Scientist: The target is a DUF1476 domain-containing protein from Alphaproteobacteria, possibly just one domain of it. Its sequence: MSVVATMNSKRATDEVRHANDELEHFYLEAKRNKKIANWAAKKLGLDKKEYFLELISADLTSAGPKPVIDRILNDFAKAGLEISEEKVWEKLREFESEILGEMLQAQAKQTKAEMKAKEKKDKKKKKK

The starting binder is a nanobody: QVQLVETGGGLVQAGGSLRLSCAASGSLLRILAMGWFRQAPGKEREFVATIIEVLKETYYADSVKGRFTISRDNGKNMVYLQMHSLKPEDTAIYYCAAGRSFKVLSPEGYPYWGQGTQVTVSS

Here is the predicted structure of the unmutated complex.
């Protein structure tokens, strides 16, 4: 559910904030898993789409990021890559920060558009 | 609760084209994937195509790659399956499905299903 633009009560505002937080977390996890999988696939010399499909098909995403990271580390070891668990967690945090920045930028853009629409409505009402 | 309604099925000759549509309504929060499955008489339901909207990812069964295209209409809760170069082996009931998990290639990943639309490809 998108943010309800007509919220006027404390209770309704709290319910919108809760739903929005859940939606943001859900999308953050989805995008994070794709980015880290794509990064790992590049290191492994594998096709990004096929590797991501392999990870999501193994149902690794239900217990946070650890199972995905463990699978990536195992694949690195099998390929003889010396990439530490610390490095993989660092990349994960970098991707999460990037995604959060994109989400905040999108929020700011939406708010600006809503303010322009309200200004247009207000001008139309004040005509005459 | 999610409601899915398929349209666009019918009878077509081999080599022909059809476009299936799926309209989604209800509680669509946290729907991650929408997809198409099909079931031929006497066979198990099989994966055809899926789209993970938020990630801009699409996946296809090998048997339909290059012939079928799954897509979504922006701003609407519609998913389409454009089918080209249809073969008699494509004859089946086609189901639209919606799911909330990354288990997108199997029916277990989809708690919500439409009633299906028949596609029949004559030789």

Where does it sit?

Colleague: On a helical surface, formed mainly by target residues from Asn20 to Lys34 and from Lys49 to Ser57. Numbering runs sequentially along each chain, with no antibody scheme. The structures are computed, and every effect I describe rests on a prediction of the interface rather than a measurement.

Scientist: I'm thinking about R30G+V54F+F102L, one swap in each of the binder's CDR loops. Worth it?

Colleague: Probably, yes. A large gain in binding is predicted, and this mutant becomes the running best. In CDR1, Arg30 lies against target Phe26, whereas glycine only grazes target Leu23. In CDR2, Val54 meets target Tyr27, and the larger phenylalanine also covers Ala30 and Lys31. In CDR3, Phe102 touches target Ala30, Ile56 and Thr61, while leucine settles against Phe26 and Ile56. Binder Tyr59 loses its contact with target Ile56. The nonpolar surfaces may fit together better, but no single swap can take the credit.

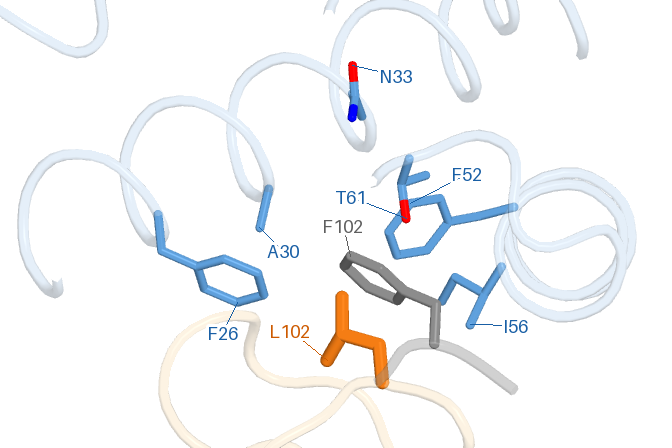
F102L near target Phe26, Ala30, Ile56 and Thr61, with the old side chain in gray, the new one in orange and target residues in blue. Throughout, dashed lines are the polar contacts of just the one model drawn; the discussion ignores those that don't recur across predictions.

Scientist: Is the interaction likely to be reinforced by K103Y, in CDR3?

Colleague: No, it is predicted to be undermined. Lys103 forms a salt bridge with target Asp59 in the starting design, though in the running best it only brushes that residue. Tyrosine just skims target Ser57. Losing a positive charge near an aspartate could matter, but such faint contacts don't settle the cause. Lys103 stays.

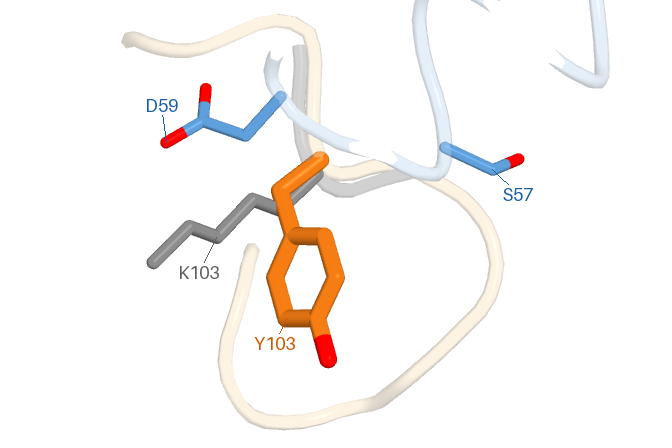
K103Y with target Ser57 and Asp59.

Scientist: I need a short answer for my report: what is the expected effect of L102I?

Colleague: It is expected to diminish binding sharply. Leu102 in CDR3 rests against target Phe26 and Ile56, and with isoleucine the binder can't be placed reliably. The two are equal in size, but isoleucine branches right beside the backbone, which may spoil the fit or the loop's shape. We keep leucine.

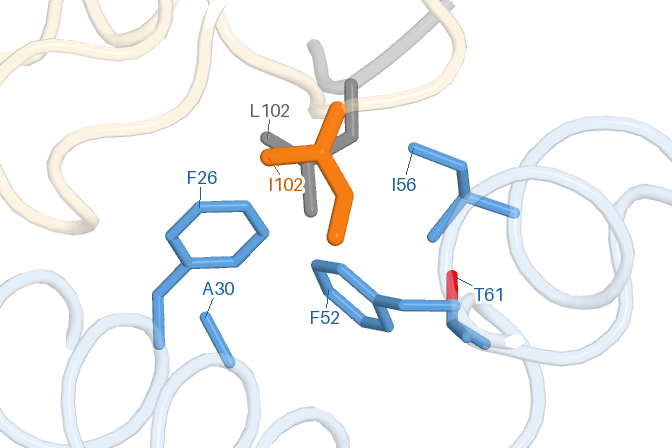
L102I with target Phe26, Ala30, Phe52, Ile56 and Thr61.

Scientist: Can I order L55Y+K56D+Y59Q, all in CDR2, without worrying about losing binding?

Colleague: No, predicted binding drops steeply, so the running best stands. Leu55 nestles among target Ala30, Lys31 and Phe52, with a backbone hydrogen bond to Lys34. Binder Lys56 hardly reaches that same lysine, and Tyr59 lies against target Lys49 and Leu53. The mutant has no dependable bound position. Crowding at 55 or losing the ring at 59 could be responsible, but the swaps can't be separated.

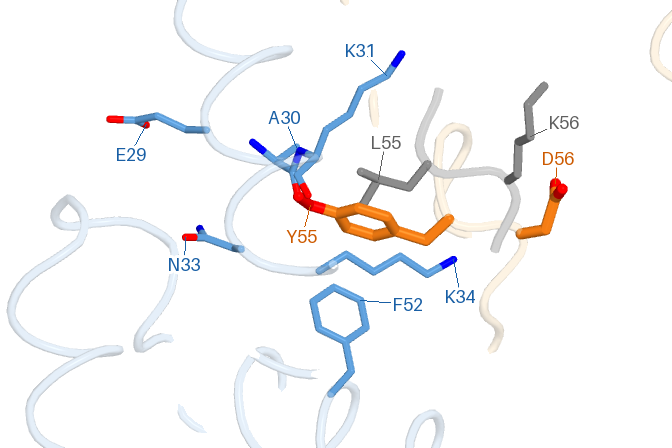
L55Y and K56D with target Ala30, Lys31, Lys34 and Phe52.

Scientist: Would E57A be worth making?

Colleague: Probably not; binding is predicted to fall a long way. Glu57 in CDR2 forms salt bridges with target Lys34 and Lys49 and leans against Phe52. Alanine has neither the charge nor the reach, and keeps only a faint touch on Lys34. I infer that this lysine-flanked spot needs an acidic partner, so Glu57 stays.

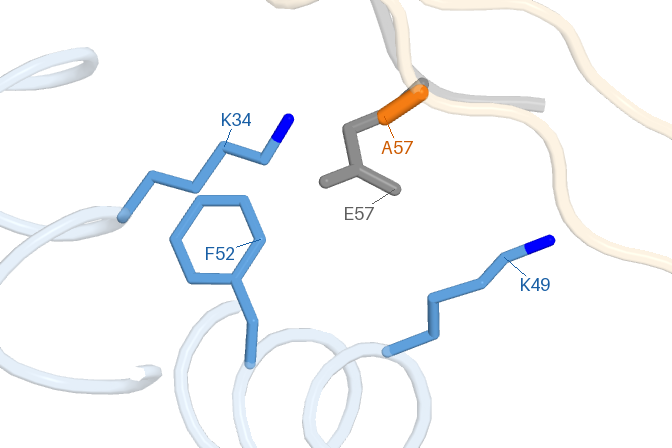
E57A with target Lys34, Lys49 and Phe52.

Scientist: Is E57G+K103I+L105R likely to strengthen the interaction?

Colleague: No, it is likely to be badly weakened, and the prediction finds no convincing arrangement for the pair. Glycine removes the acid that pairs with target Lys34 and Lys49. In CDR3, isoleucine replaces a lysine that scarcely meets target Asp59, and arginine puts a charge where Leu105 touches target Leu53. Given the alanine mutant, losing Glu57 might be enough, but the other swaps may contribute. None is kept.

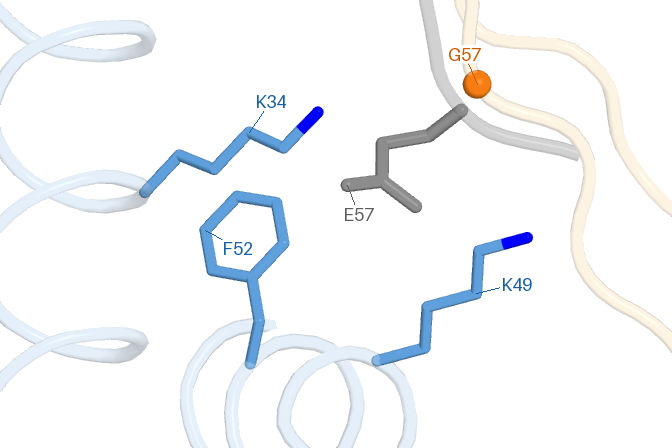
E57G with target Lys34, Lys49 and Phe52.

Scientist: Briefly, what should I expect from F54E?

Colleague: It is expected to have about no effect on binding. Phe54 in CDR2 covers target Tyr27, Ala30 and Lys31. Glutamate gives up Ala30, still lies along the others, and makes a salt bridge with Lys31.

The surroundings shift too. Binder Gly30 and Ile31 gain backbone hydrogen bonds to target Tyr27, and binder Leu32 moves from target Phe26 to Ala30. Meanwhile Leu102 loses target Phe26, and Glu57 loses its bridge to target Lys49. Gains and losses seem to cancel, and Phe54 stays.

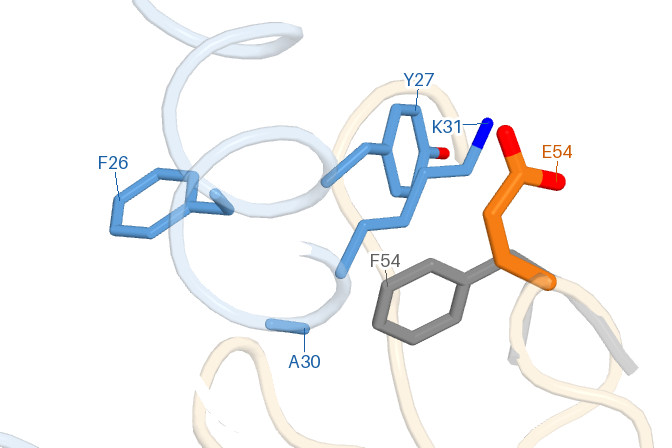
F54E with target Phe26, Tyr27, Ala30 and Lys31.

Scientist: Can I order L105I without risking binding?

Colleague: Yes, binding is predicted to improve, and this mutant becomes the running best. Both leucine and isoleucine at this CDR3 position rest against target Leu53, so the contacts don't explain the gain. Isoleucine may simply fit that nonpolar patch more snugly. The same exchange is costly at 102, so its value depends on the surroundings.

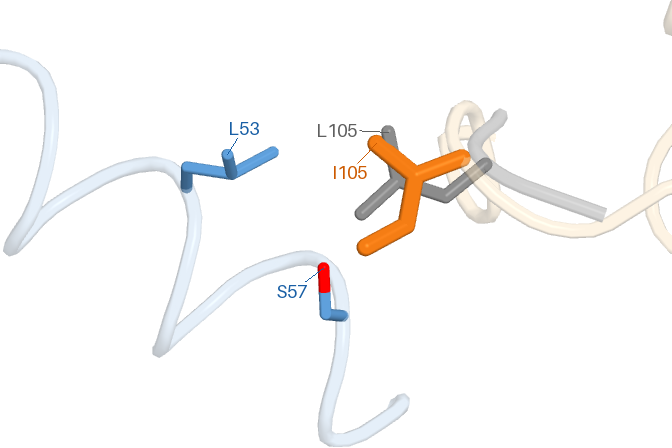
L105I with target Leu53 and Ser57.

Scientist: I'm considering L29Y in CDR1. Is it worthwhile?

Colleague: Not for binding; no real change is expected. Leu29 touches target Leu23. Tyrosine keeps that contact and extends to target Ala19 and Asn20, hydrogen bonding to the backbone of both and to the Asn20 side chain. At the edge of the site, those bonds may only replace ones made with water. We stay with Leu29.

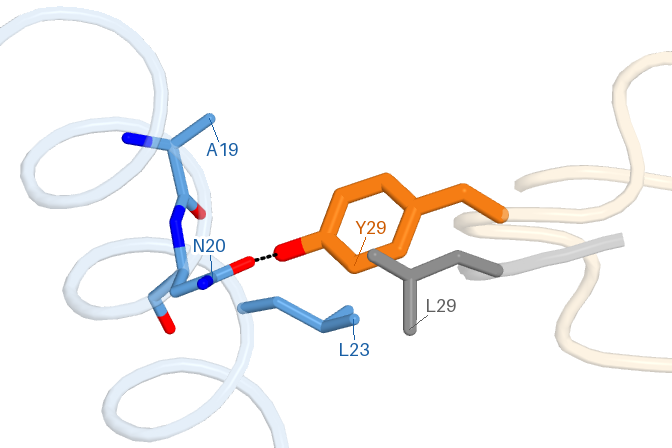
L29Y with target Ala19, Asn20 and Leu23.

Scientist: Is L55V likely to reinforce the interaction?

Colleague: No, it is predicted to undermine it severely. Leu55 in CDR2 fits among target Ala30, Lys31 and Phe52 while its backbone bonds to Lys34. With valine, no trustworthy complex emerges. Valine is nonpolar too, but shorter and branched nearer the backbone, so it probably can't fill the same space. Leucine stays.

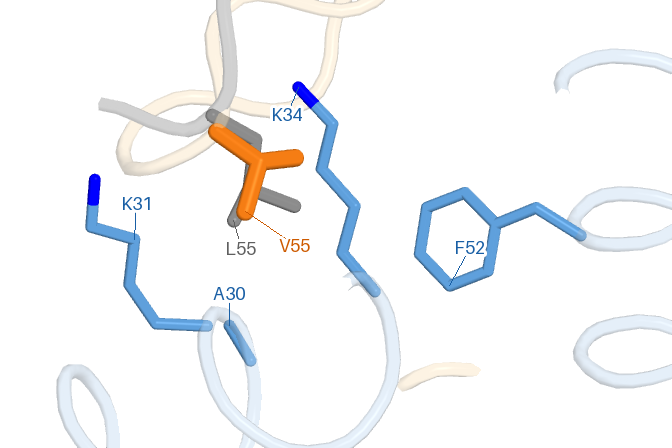
L55V with target Ala30, Lys31, Lys34 and Phe52.

Scientist: In short, what is the expected effect of G30N?

Colleague: Binding is expected to stay about the same. Glycine and asparagine at this CDR1 position both make only glancing contact with target Leu23. There seems to be room for a small polar side chain, but little for it to do. Gly30 remains.

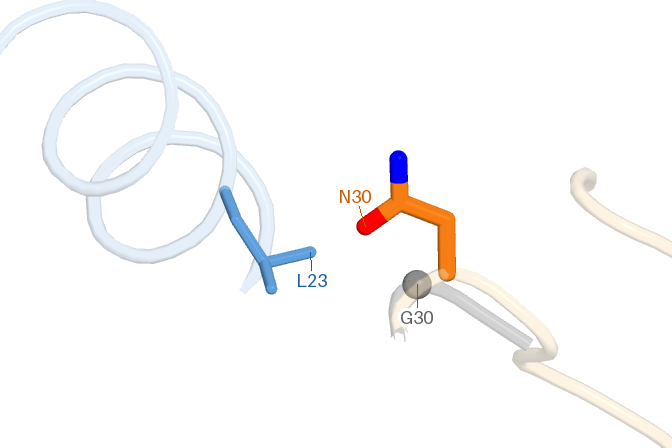
G30N with target Leu23.

Scientist: Is F54I safe to order, as far as binding goes?

Colleague: No, predicted binding drops heavily, so we keep phenylalanine. Isoleucine in this CDR2 spot holds on to target Tyr27 but loses Ala30 and Lys31. CDR3 also shifts: Leu102 trades target Phe26 for Ala30, and Ile105 trades target Leu53 for Ser57. Phenylalanine and glutamate both reach target Lys31, which suggests that reach matters more here than being hydrophobic.

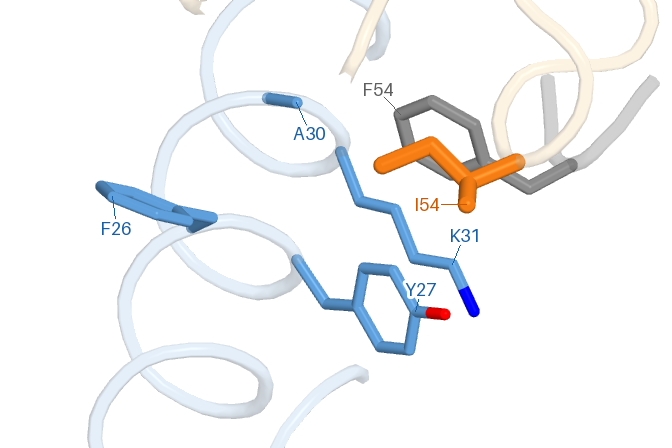
F54I with target Phe26, Tyr27, Ala30 and Lys31.

Scientist: What about V104H in CDR3? Worth a try?

Colleague: Probably not; a large fall in binding is predicted. Val104 only brushes target Leu53 and Ile56, yet with histidine the binder's placement becomes uncertain. Those light contacts don't explain so large a loss. A bigger, more polar ring may crowd the nonpolar patch or disturb the loop. Valine stays.

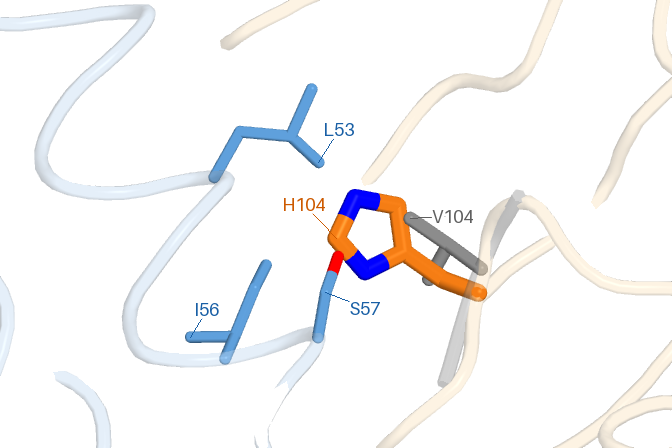
V104H, laid onto the earlier design's pose, with target Leu53, Ile56 and Ser57.

Scientist: Would L29Y+Y59P+V104Q be likely to strengthen the interaction?

Colleague: No, it is expected to weaken greatly, with no reliable bound arrangement, so the running best is unchanged. L29Y, beside target Leu23, is about neutral alone, which points toward the other swaps. Proline removes the CDR2 ring that lies against target Lys49 and Leu53, and may distort the backbone. Glutamine brings a polar group to CDR3 near target Leu53 and Ile56. Either or both could be responsible.

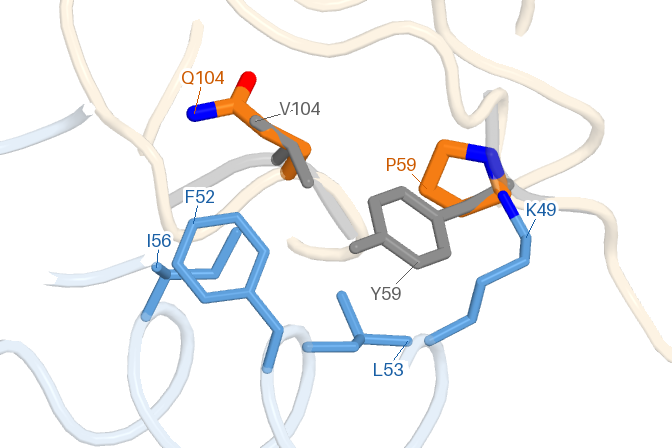
Y59P and V104Q, laid onto the earlier design's pose, with target Lys49, Phe52, Leu53 and Ile56.

Scientist: For the report, what effect is expected from L29Y+K56E+K103L?

Colleague: Essentially none on predicted binding, and the swaps aren't kept. In CDR1, Tyr29 retains leucine's contact with target Leu23 and adds Asn20, including a hydrogen bond. In CDR2, Glu56 only grazes target Lys34, as lysine does. In CDR3, Lys103 has no lasting contact in the running best, and leucine just skims target Ile56 and Ser57. These positions look peripheral, though opposing effects could cancel. The result also cautions against blaming the K103Y loss on charge alone.

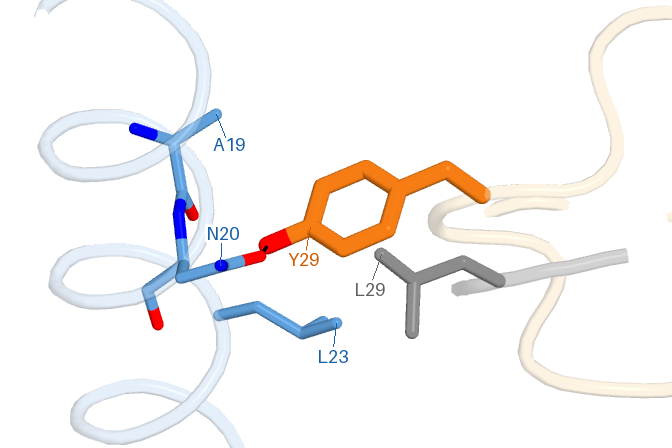
L29Y with target Ala19, Asn20 and Leu23.

Scientist: Which design is best overall?

Colleague: The one carrying R30G+V54F+F102L+L105I. It is predicted to bind far better than the start, with moderate confidence in the modelled interface. Its sequence: QVQLVETGGGLVQAGGSLRLSCAASGSLLGILAMGWFRQAPGKEREFVATIIEFLKETYYADSVKGRFTISRDNGKNMVYLQMHSLKPEDTAIYYCAAGRSLKVISPEGYPYWGQGTQVTVSS

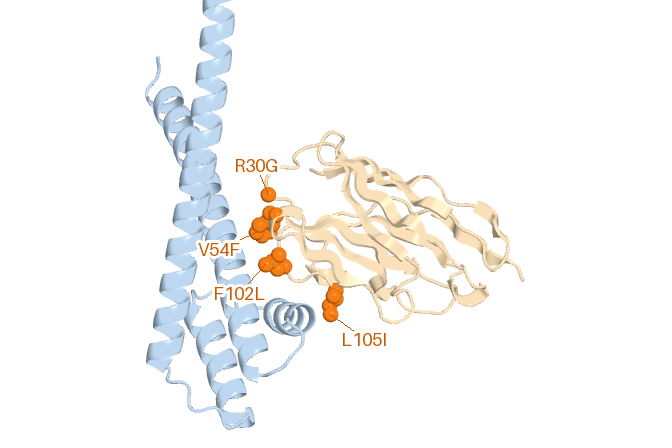
The whole final complex, with the target in pale blue, the binder in pale orange and side chains that differ from the start as orange spheres.

Scientist: So what does this target want from a binder?

Colleague: The predictions favor well-fitted nonpolar side chains, with an acid between the target's lysines. In CDR2, that means Leu55 against target Ala30, Lys31 and Phe52, and Glu57 pairing with target Lys34 and Lys49. Position 54 needs to reach from target Tyr27 to Lys31, as phenylalanine or glutamate does. In CDR3, they favor Leu102 against target Phe26 and Ile56, a compact Val104, and Ile105 against target Leu53.

The modelled interface also uses binder Leu32 against target Phe26 and Tyr27, the Thr58 backbone bonding to target Lys49, Tyr59 against target Lys49 and Leu53, and framework Lys65 pairing with target Glu50. None of those is tested alone.

The predictions argue against removing the acid at 57, and against isoleucine at 54 or 102, valine at 55, tyrosine at 103 and histidine at 104. The swaps tried at 29 and 30 on their own are tolerated, but even extra hydrogen bonds from 29 bring no predicted gain.